# Fitting a minibinder to the ribonuclease P protein

How does a small protein grip a surface crowded with positive charge? On the ribonuclease P protein component from the Terrabacteria group, arginines and lysines surround nonpolar side chains and an exposed strand edge, so a binder must reconcile charge, shape and backbone hydrogen bonding. Every structure and outcome here is a prediction, with no binding measurements behind it.

Target sequence: MLPKHNRLRRSRDFSAVYRQGRKAVSAHLVVRVWALPAQSGPAGDRPAGPSPHNASQPGPQIGIVVSLKVHKRAVVRNRLKRRVRAALRTLLPRLHPALWVVINLRPEATQCEYGEFLRELEQLFTTLEVLHGHS

Starting binder, 67 residues: SDEDVKEFANILKEVLEEETGKKVISIELLKEEPDPDDPDEIVYTFLFTVADENGVEEYEVQLFAYQ

Co-folded model of the target and the binder:
């Protein structure tokens, strides 16, 4: 289970990540991220988005979406959710703190184990350059 | 809320069209309920029907949003 302050909450925040964020795709996952640029432009008219100065808690905020064909059982969806969250908890300390993330589990992810999710998430976050100390 | 449901449905429609390469022809909210294992989490469950020239498919899409 992700800590409360690492959870993406508002529908408009999900929408912002989908509209403004960068996307990377693997065999079982689609990851979208929106990060505050390293340097800000002039103060004032900036789009709403992640900010370490305005967050109630530091750290990335993460939302999860699971897409499955209709014949799949709820127990399958809950199992996949738990596995991907466990992998995300492992990676949380390495993620940029001013980051909104949406993780979509692709329909092919039905058989994915924790280790596969961890490897794919690490790869996707590396491609998106959102791991701490990168640029 | 009804505004949240509409926003989520619009987002997920675009995602599913991209993923399947098919058009969304109907969207139904099946459930909006707390997760039994995490009461701070709301689970939105949508039924999407997508179609192309060869027929239709149905997808259940769950989005997990926190309060």
């Amino acid at each position: 289970m992700l800590p409360k302050h690492n959870r993406l909450r508002r529908s408009r925040d999900f929408s912002a990540v989908y509209r403004q964020g960068r996307k990377a795709v693997s065999a079982h996952l689609v990851v979208r991220v929106w990060a505050l640029p390293a340097q800000s432009g002039p103060a004032g008219d900036r789009p709403a988005g992640p900010s370490p100065h305005n967050a109630s808690q530091p750290g990335p905020q993460i939302g999860i979406v699971v897409s499955l064909k209709v014949h799949k059982r709820a127990v399958v969806r809950n199992r996949l959710k738990r596995r991907v969250r466990a992998a995300l908890r492992t990676l949380l300390p390495r993620l940029h703190p001013a980051l909104w993330v949406v993780i979509n589990l692709r329909p092919e992810a039905t058989q994915c184990e924790y280790g596969e999710f961890l490897r794919e998430l690490e790869q996707l976050f590396t491609t998106l350059e959102v791991l701490h100390g990168h640029s | 809320s009804d505004e949240d449901v509409k926003e989520f449905a619009n987002i997920l429609k675009e995602v599913l069209e991209e993923e399947t390469g098919k058009k969304v022809i109907s969207i139904e909210l099946l459930k909006e309920e707390p997760d039994p294992d995490d009461p701070d989490e709301i689970v939105y469950t949508f039924l999407f029907t997508v179609a192309d020239e060869n027929g239709v498919e149905e997808y259940e899409v769950q989005l997990f949003a926190y309060q």

The binder presents its helix, its third strand and an acidic loop. Each candidate makes replacements in the incumbent, the best design so far, and is compared with it.

## 1. p.Glu58Trp

Binder Glu58, in the third strand, touches target Val70 and shares a backbone hydrogen bond with it. What does a large indole do here?

The modelled interface holds level, and the incumbent stays. Tryptophan keeps both interactions, suggesting that side-chain identity matters little here.

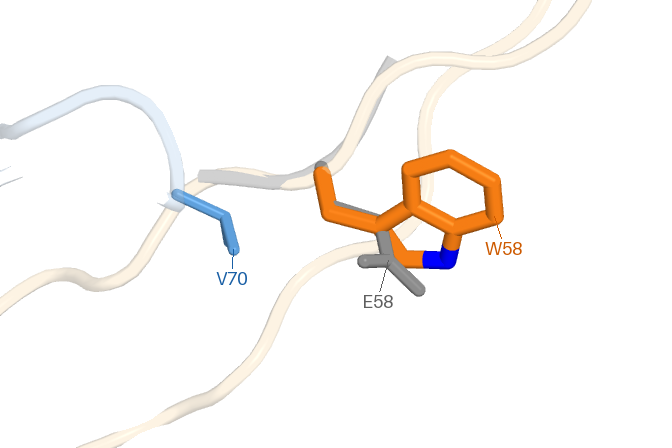
Replacement p.Glu58Trp beside target Val70, with the old side chain gray, the new one orange and target residues blue. Each close-up shows one of several predicted models, with close polar atoms joined by dashes; only those that persist from model to model count as bonds in the text.

## 2. p.Lys6Glu + p.Leu12Met + p.Glu58Arg

In the binder's helix, Lys6 has no lasting contact and Leu12 touches target Val65; Glu58 pairs with target Val70. Do two charge reversals and a methionine matter?

In silico, the candidate only ties. Glu6 stays unengaged, while Met12 and Arg58 keep their predecessors' partners.

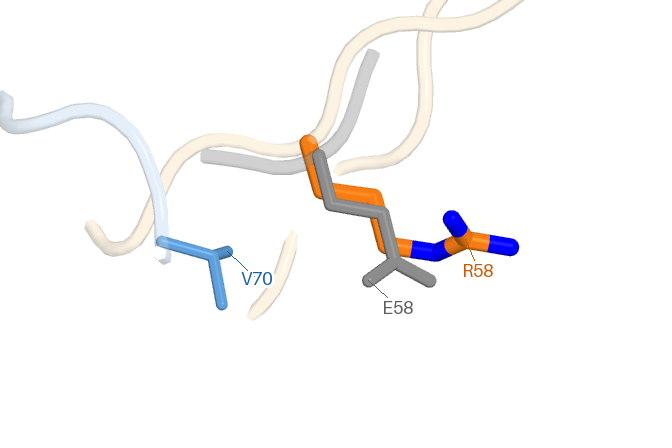
Replacement p.Glu58Arg beside target Val70.

## 3. p.Glu60Val + p.Leu63Ile

Binder Glu60 forms a salt bridge with target Arg77 and a backbone bond with target Leu68. Binder Leu63 rests against target Phe14 and Val65. Is branching worth a salt bridge?

This candidate outperforms the incumbent in silico and succeeds it. Val60 keeps the backbone bond and lies against target Val70 and Arg77, while Ile63 retains leucine's partners. Beta-branched residues favor strands, which may help, but neither replacement can be credited alone.

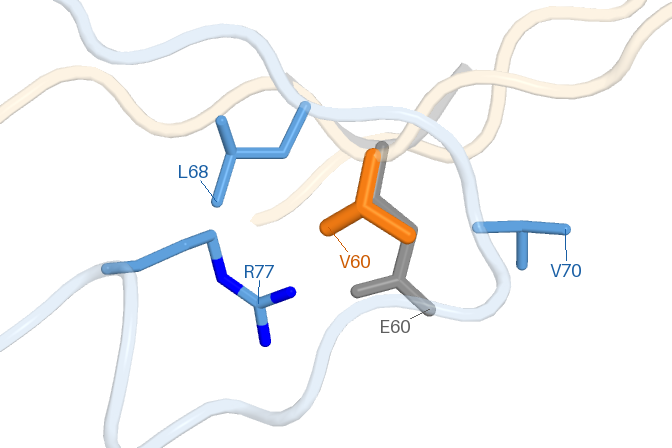
Replacement p.Glu60Val with target Leu68, Val70 and Arg77.

## 4. p.Asp4His + p.Tyr59Phe + p.Ala65Leu

Binder Asp4 hydrogen-bonds to target Ser11, Tyr59 meets target Lys69 and Pro107, and Ala65 grazes target Leu8, Arg9 and Phe14. How do these exchanges add up?

They leave the modelled interface comparable and are dropped. His4 keeps the hydrogen bond, and Leu65 reaches target Arg9, Arg10 and Phe14. However, Phe59 loses target Lys69 and binder Glu58 loses its backbone bond, so gains and losses may cancel.

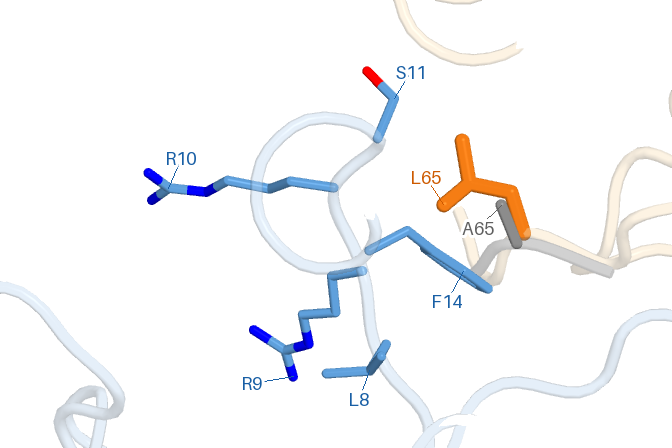
Replacement p.Ala65Leu near target Arg9, Arg10 and Phe14.

## 5. p.Val15Met

Val15, on the binder's helix, leans against target Tyr18. Does a longer, flexible side chain suit that ring?

The modelled interface improves, making this the incumbent. Met15 still meets target Tyr18, and binder Glu14 now joins it. Methionine favors helices more than valine does and may help this turn settle against the ring.

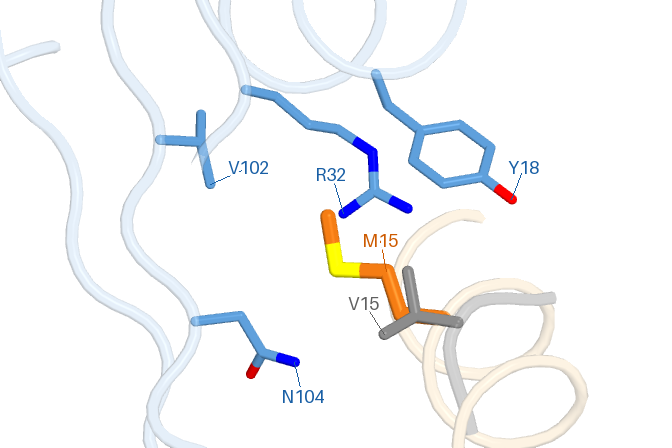
Replacement p.Val15Met near target Tyr18, Arg32 and Asn104.

## 6. p.Phe64Tyr

Binder Phe64 pairs its backbone with target Ile64 and touches that residue, Val66 and Lys81. What difference does a hydroxyl make?

Little changes in silico, so phenylalanine stays. Tyr64 loses target Val66. Binder Asp37 gains salt bridges to target Lys81 and Arg82 while Glu41 loses its bridge to Lys81, apparently an even trade.

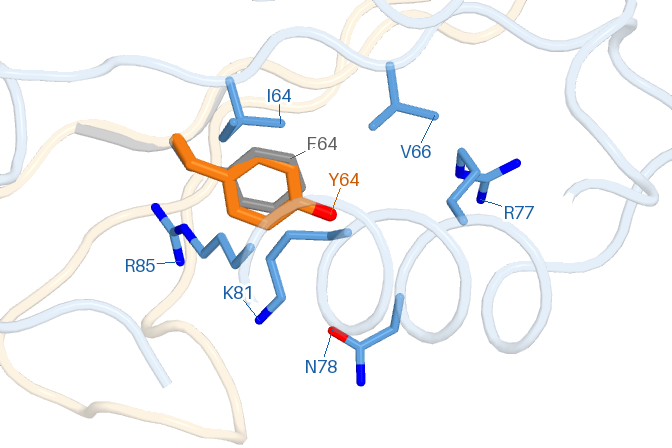
Replacement p.Phe64Tyr with target Ile64, Val66 and Lys81.

## 7. p.Met15Ile + p.Gln62Ile

Binder Met15 touches target Tyr18. Strand residue Gln62 hydrogen-bonds to target Arg77 and to the backbone of target Val66. Do isoleucines suit these positions?

The candidate underperforms in silico. Ile15 keeps its partner; Ile62 keeps the backbone bond and touches target Val66, Leu68 and Arg77. Losing the hydrogen bond to Arg77 is a plausible cost, though the replacements are not separated.

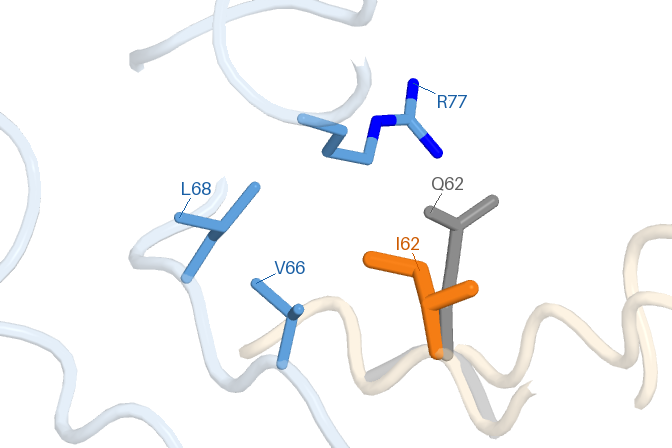
Replacement p.Gln62Ile with target Val66, Leu68 and Arg77.

## 8. p.Glu7Ser + p.Met15Gln + p.Asp40Tyr

Binder Glu7 hydrogen-bonds to target Ser11 and Ser15, Met15 meets target Tyr18, and loop residue Asp40 pairs with target Lys4. What follows from removing two acids and a methionine?

The modelled interface is about as good, and the incumbent remains. Ser7 keeps only target Ser15, and Tyr40 finds no regular partner. Gln15 hydrogen-bonds to target Arg32 and touches target Asn104, perhaps compensating.

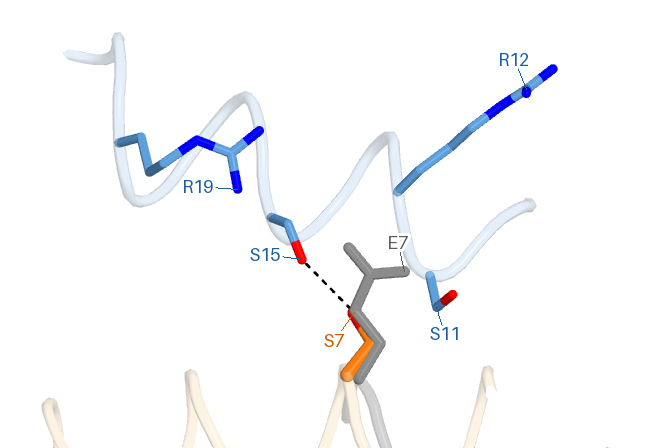
Replacement p.Glu7Ser near target Ser11, Arg12 and Ser15.

## 9. p.Met15Arg + p.Val61Leu + p.Ile63Arg

Binder Met15 contacts target Tyr18, Val61 contacts target Ser67, and Ile63 contacts target Phe14 and Val65. Can this face accommodate two arginines and a leucine?

The modelled interface deteriorates severely, leaving no reliable placement of the binder. Positive charges at nonpolar contacts on a basic target are a likely cause, but individual blame cannot be assigned.

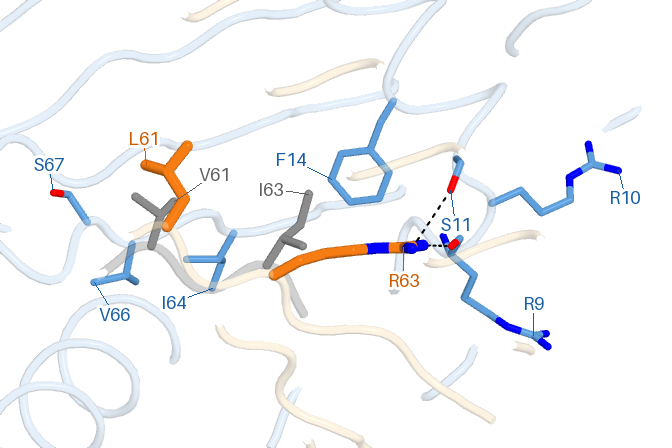
Replacements p.Ile63Arg + p.Val61Leu near target Phe14, Val66 and Ser67.

## 10. p.Glu14Pro + p.Pro34Asn + p.Glu58Gln

Binder Glu14 touches target Tyr18, Pro34 in the first strand has no consistent partner, and Glu58 pairs with target Val70. What happens when the helix gains a proline and a strand loses one?

The candidate outperforms in silico, and all three replacements carry forward. Pro14 and Asn34 make no persistent contacts, and Gln58 keeps target Val70. Binder Met15 gains target Asn104, and Tyr66 gains a backbone bond to target Arg9. These indirect changes may help, but they do not identify the responsible replacement, and proline usually strains a helix.

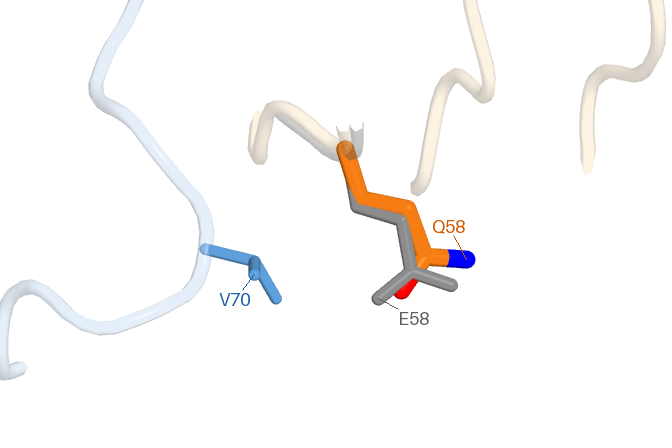
Replacement p.Glu58Gln beside target Val70.

## 11. p.Glu19Tyr

Binder Glu19 forms a salt bridge with target Arg106 and touches target Pro107, but sits near negatively charged target Glu108. Is a neutral ring preferable?

With tyrosine, the modelled interface deteriorates. Tyr19 hydrogen-bonds to target Glu108 but loses Arg106, and binder Met15 loses target Tyr18. The salt bridge seems worth the nearby repulsion.

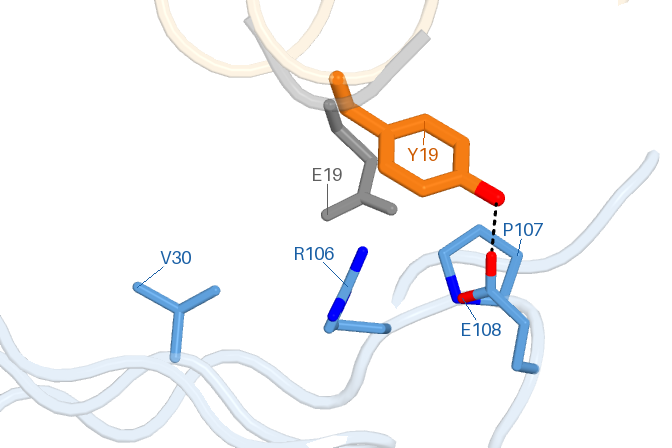
Replacement p.Glu19Tyr with target Arg106, Pro107 and Glu108.

## 12. p.Asp4Gln + p.Tyr66Trp

Binder Asp4 hydrogen-bonds to target Ser11. Tyr66 touches target Arg7 and Arg9, hydrogen-bonding to Arg9's backbone and to target Arg85. How do larger side chains fare?

Together they underperform in silico. Gln4 and Trp66 still touch target Ser11, Arg7 and Arg9, but all those hydrogen bonds disappear, which probably accounts for the decline.

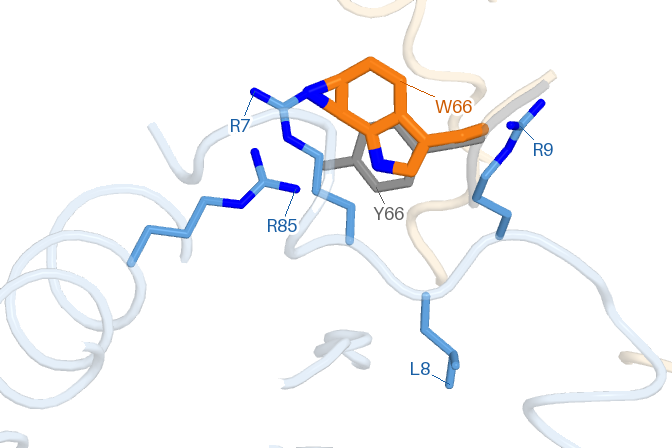
Replacement p.Tyr66Trp with target Arg7, Arg9 and Arg85.

## 13. p.Met15Val

Binder Met15 now spans target Tyr18 and Asn104. What does restoring valine do?

The result is a draw in silico, so methionine stays. Val15 touches only target Tyr18. Methionine's earlier advantage may depend on its surroundings, which now include binder Pro14.

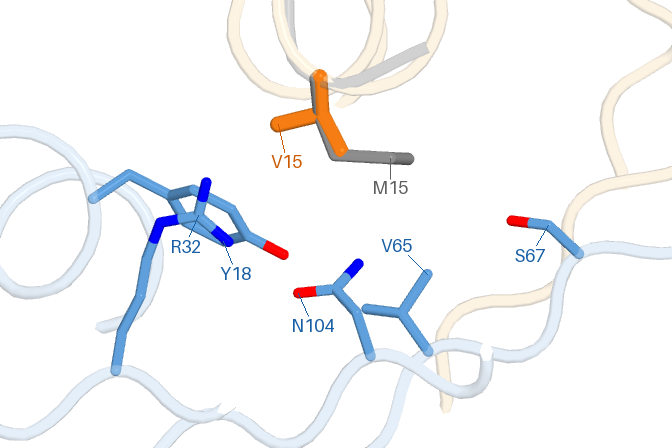
Replacement p.Met15Val near target Tyr18 and Asn104.

## 14. p.Glu19Gln + p.Glu57Arg

Binder Glu19 and Glu57 form salt bridges with target Arg106 and Lys69, respectively. What comes of neutralizing one and reversing the other?

This pair underperforms the incumbent in silico. Gln19 hydrogen-bonds to target Asn104 instead, and Arg57 sets a positive charge beside target Lys69. Poorer charge matching is the likely reason.

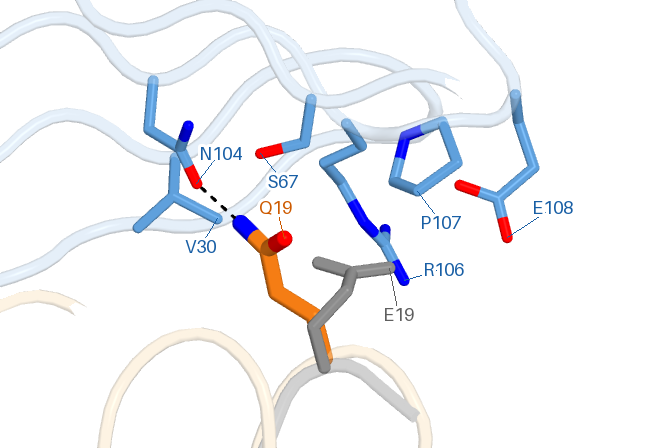
Replacement p.Glu19Gln near target Asn104, Arg106 and Glu108.

## 15. p.Ala65Ile

Binder Ala65 only brushes target Leu8, Arg9 and Phe14. Does a branched side chain fit here?

Here the modelled interface deteriorates. Ile65 reaches target Arg9 and Arg10, but binder Tyr66 loses its backbone bond to Arg9. Bulk may disturb that bond, which had not yet formed when leucine was tolerated in candidate 4.

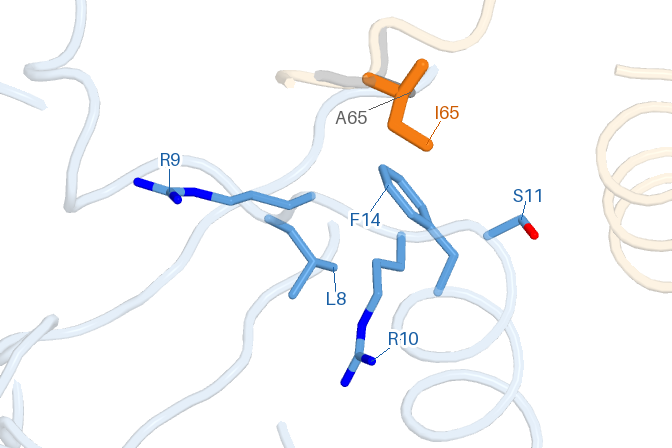
Replacement p.Ala65Ile near target Arg9, Arg10 and Phe14.

## 16. p.Phe8Leu + p.Ile11Arg + p.Glu19Phe

Binder Phe8 touches target Ser11 and Phe14, Ile11 touches target Phe14, Ser15 and Tyr18, and Glu19 pairs with target Arg106. How does the helix respond to this remodelling?

The candidate underperforms drastically in silico, and no trustworthy bound arrangement emerges. Shrinking one nonpolar contact, charging another and removing a salt bridge could each contribute.

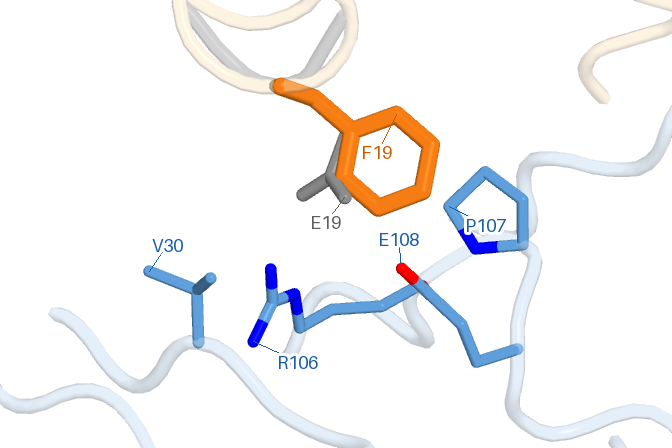
Replacement p.Glu19Phe, overlaid on the earlier design's pose, near target Arg106, Pro107 and Glu108.

## What the predictions favor

Candidate 10 is the best overall, far outperforming the start in silico with a confidently modelled interface. It carries p.Glu14Pro + p.Val15Met + p.Pro34Asn + p.Glu58Gln + p.Glu60Val + p.Leu63Ile.

Final sequence: SDEDVKEFANILKPMLEEETGKKVISIELLKEENDPDDPDEIVYTFLFTVADENGVEQYVVQIFAYQ

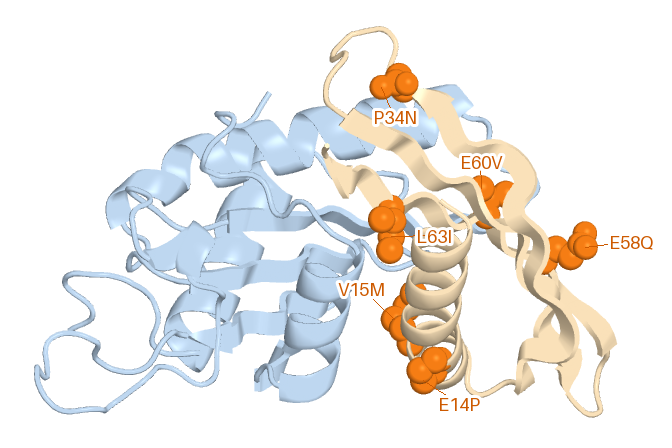
The final complex, with the target pale blue, the binder pale orange and side chains that differ from the start as orange spheres.

The predictions favor a binder strand paired with the target's backbone through positions 58, 60, 62, 64 and 66. Position 58 accepts varied side chains, while beta-branched residues at 60 and 63 help as a pair. The best design keeps glutamine at 62 and tyrosine at 66 for hydrogen bonds to target Arg77 and Arg85, an aromatic ring at 64, and a small residue at 65.

Nonpolar binder side chains at 8, 11, 15 and 63 cover target Phe14, Tyr18 and Val65, although position 15 has some latitude. Around them, acids such as binder Glu19, Glu57 and those of the loop meet the target's arginines and lysines. The predictions argue against arginine in the nonpolar patch, giving up Glu19's salt bridge, and adding bulk at the expense of hydrogen bonds.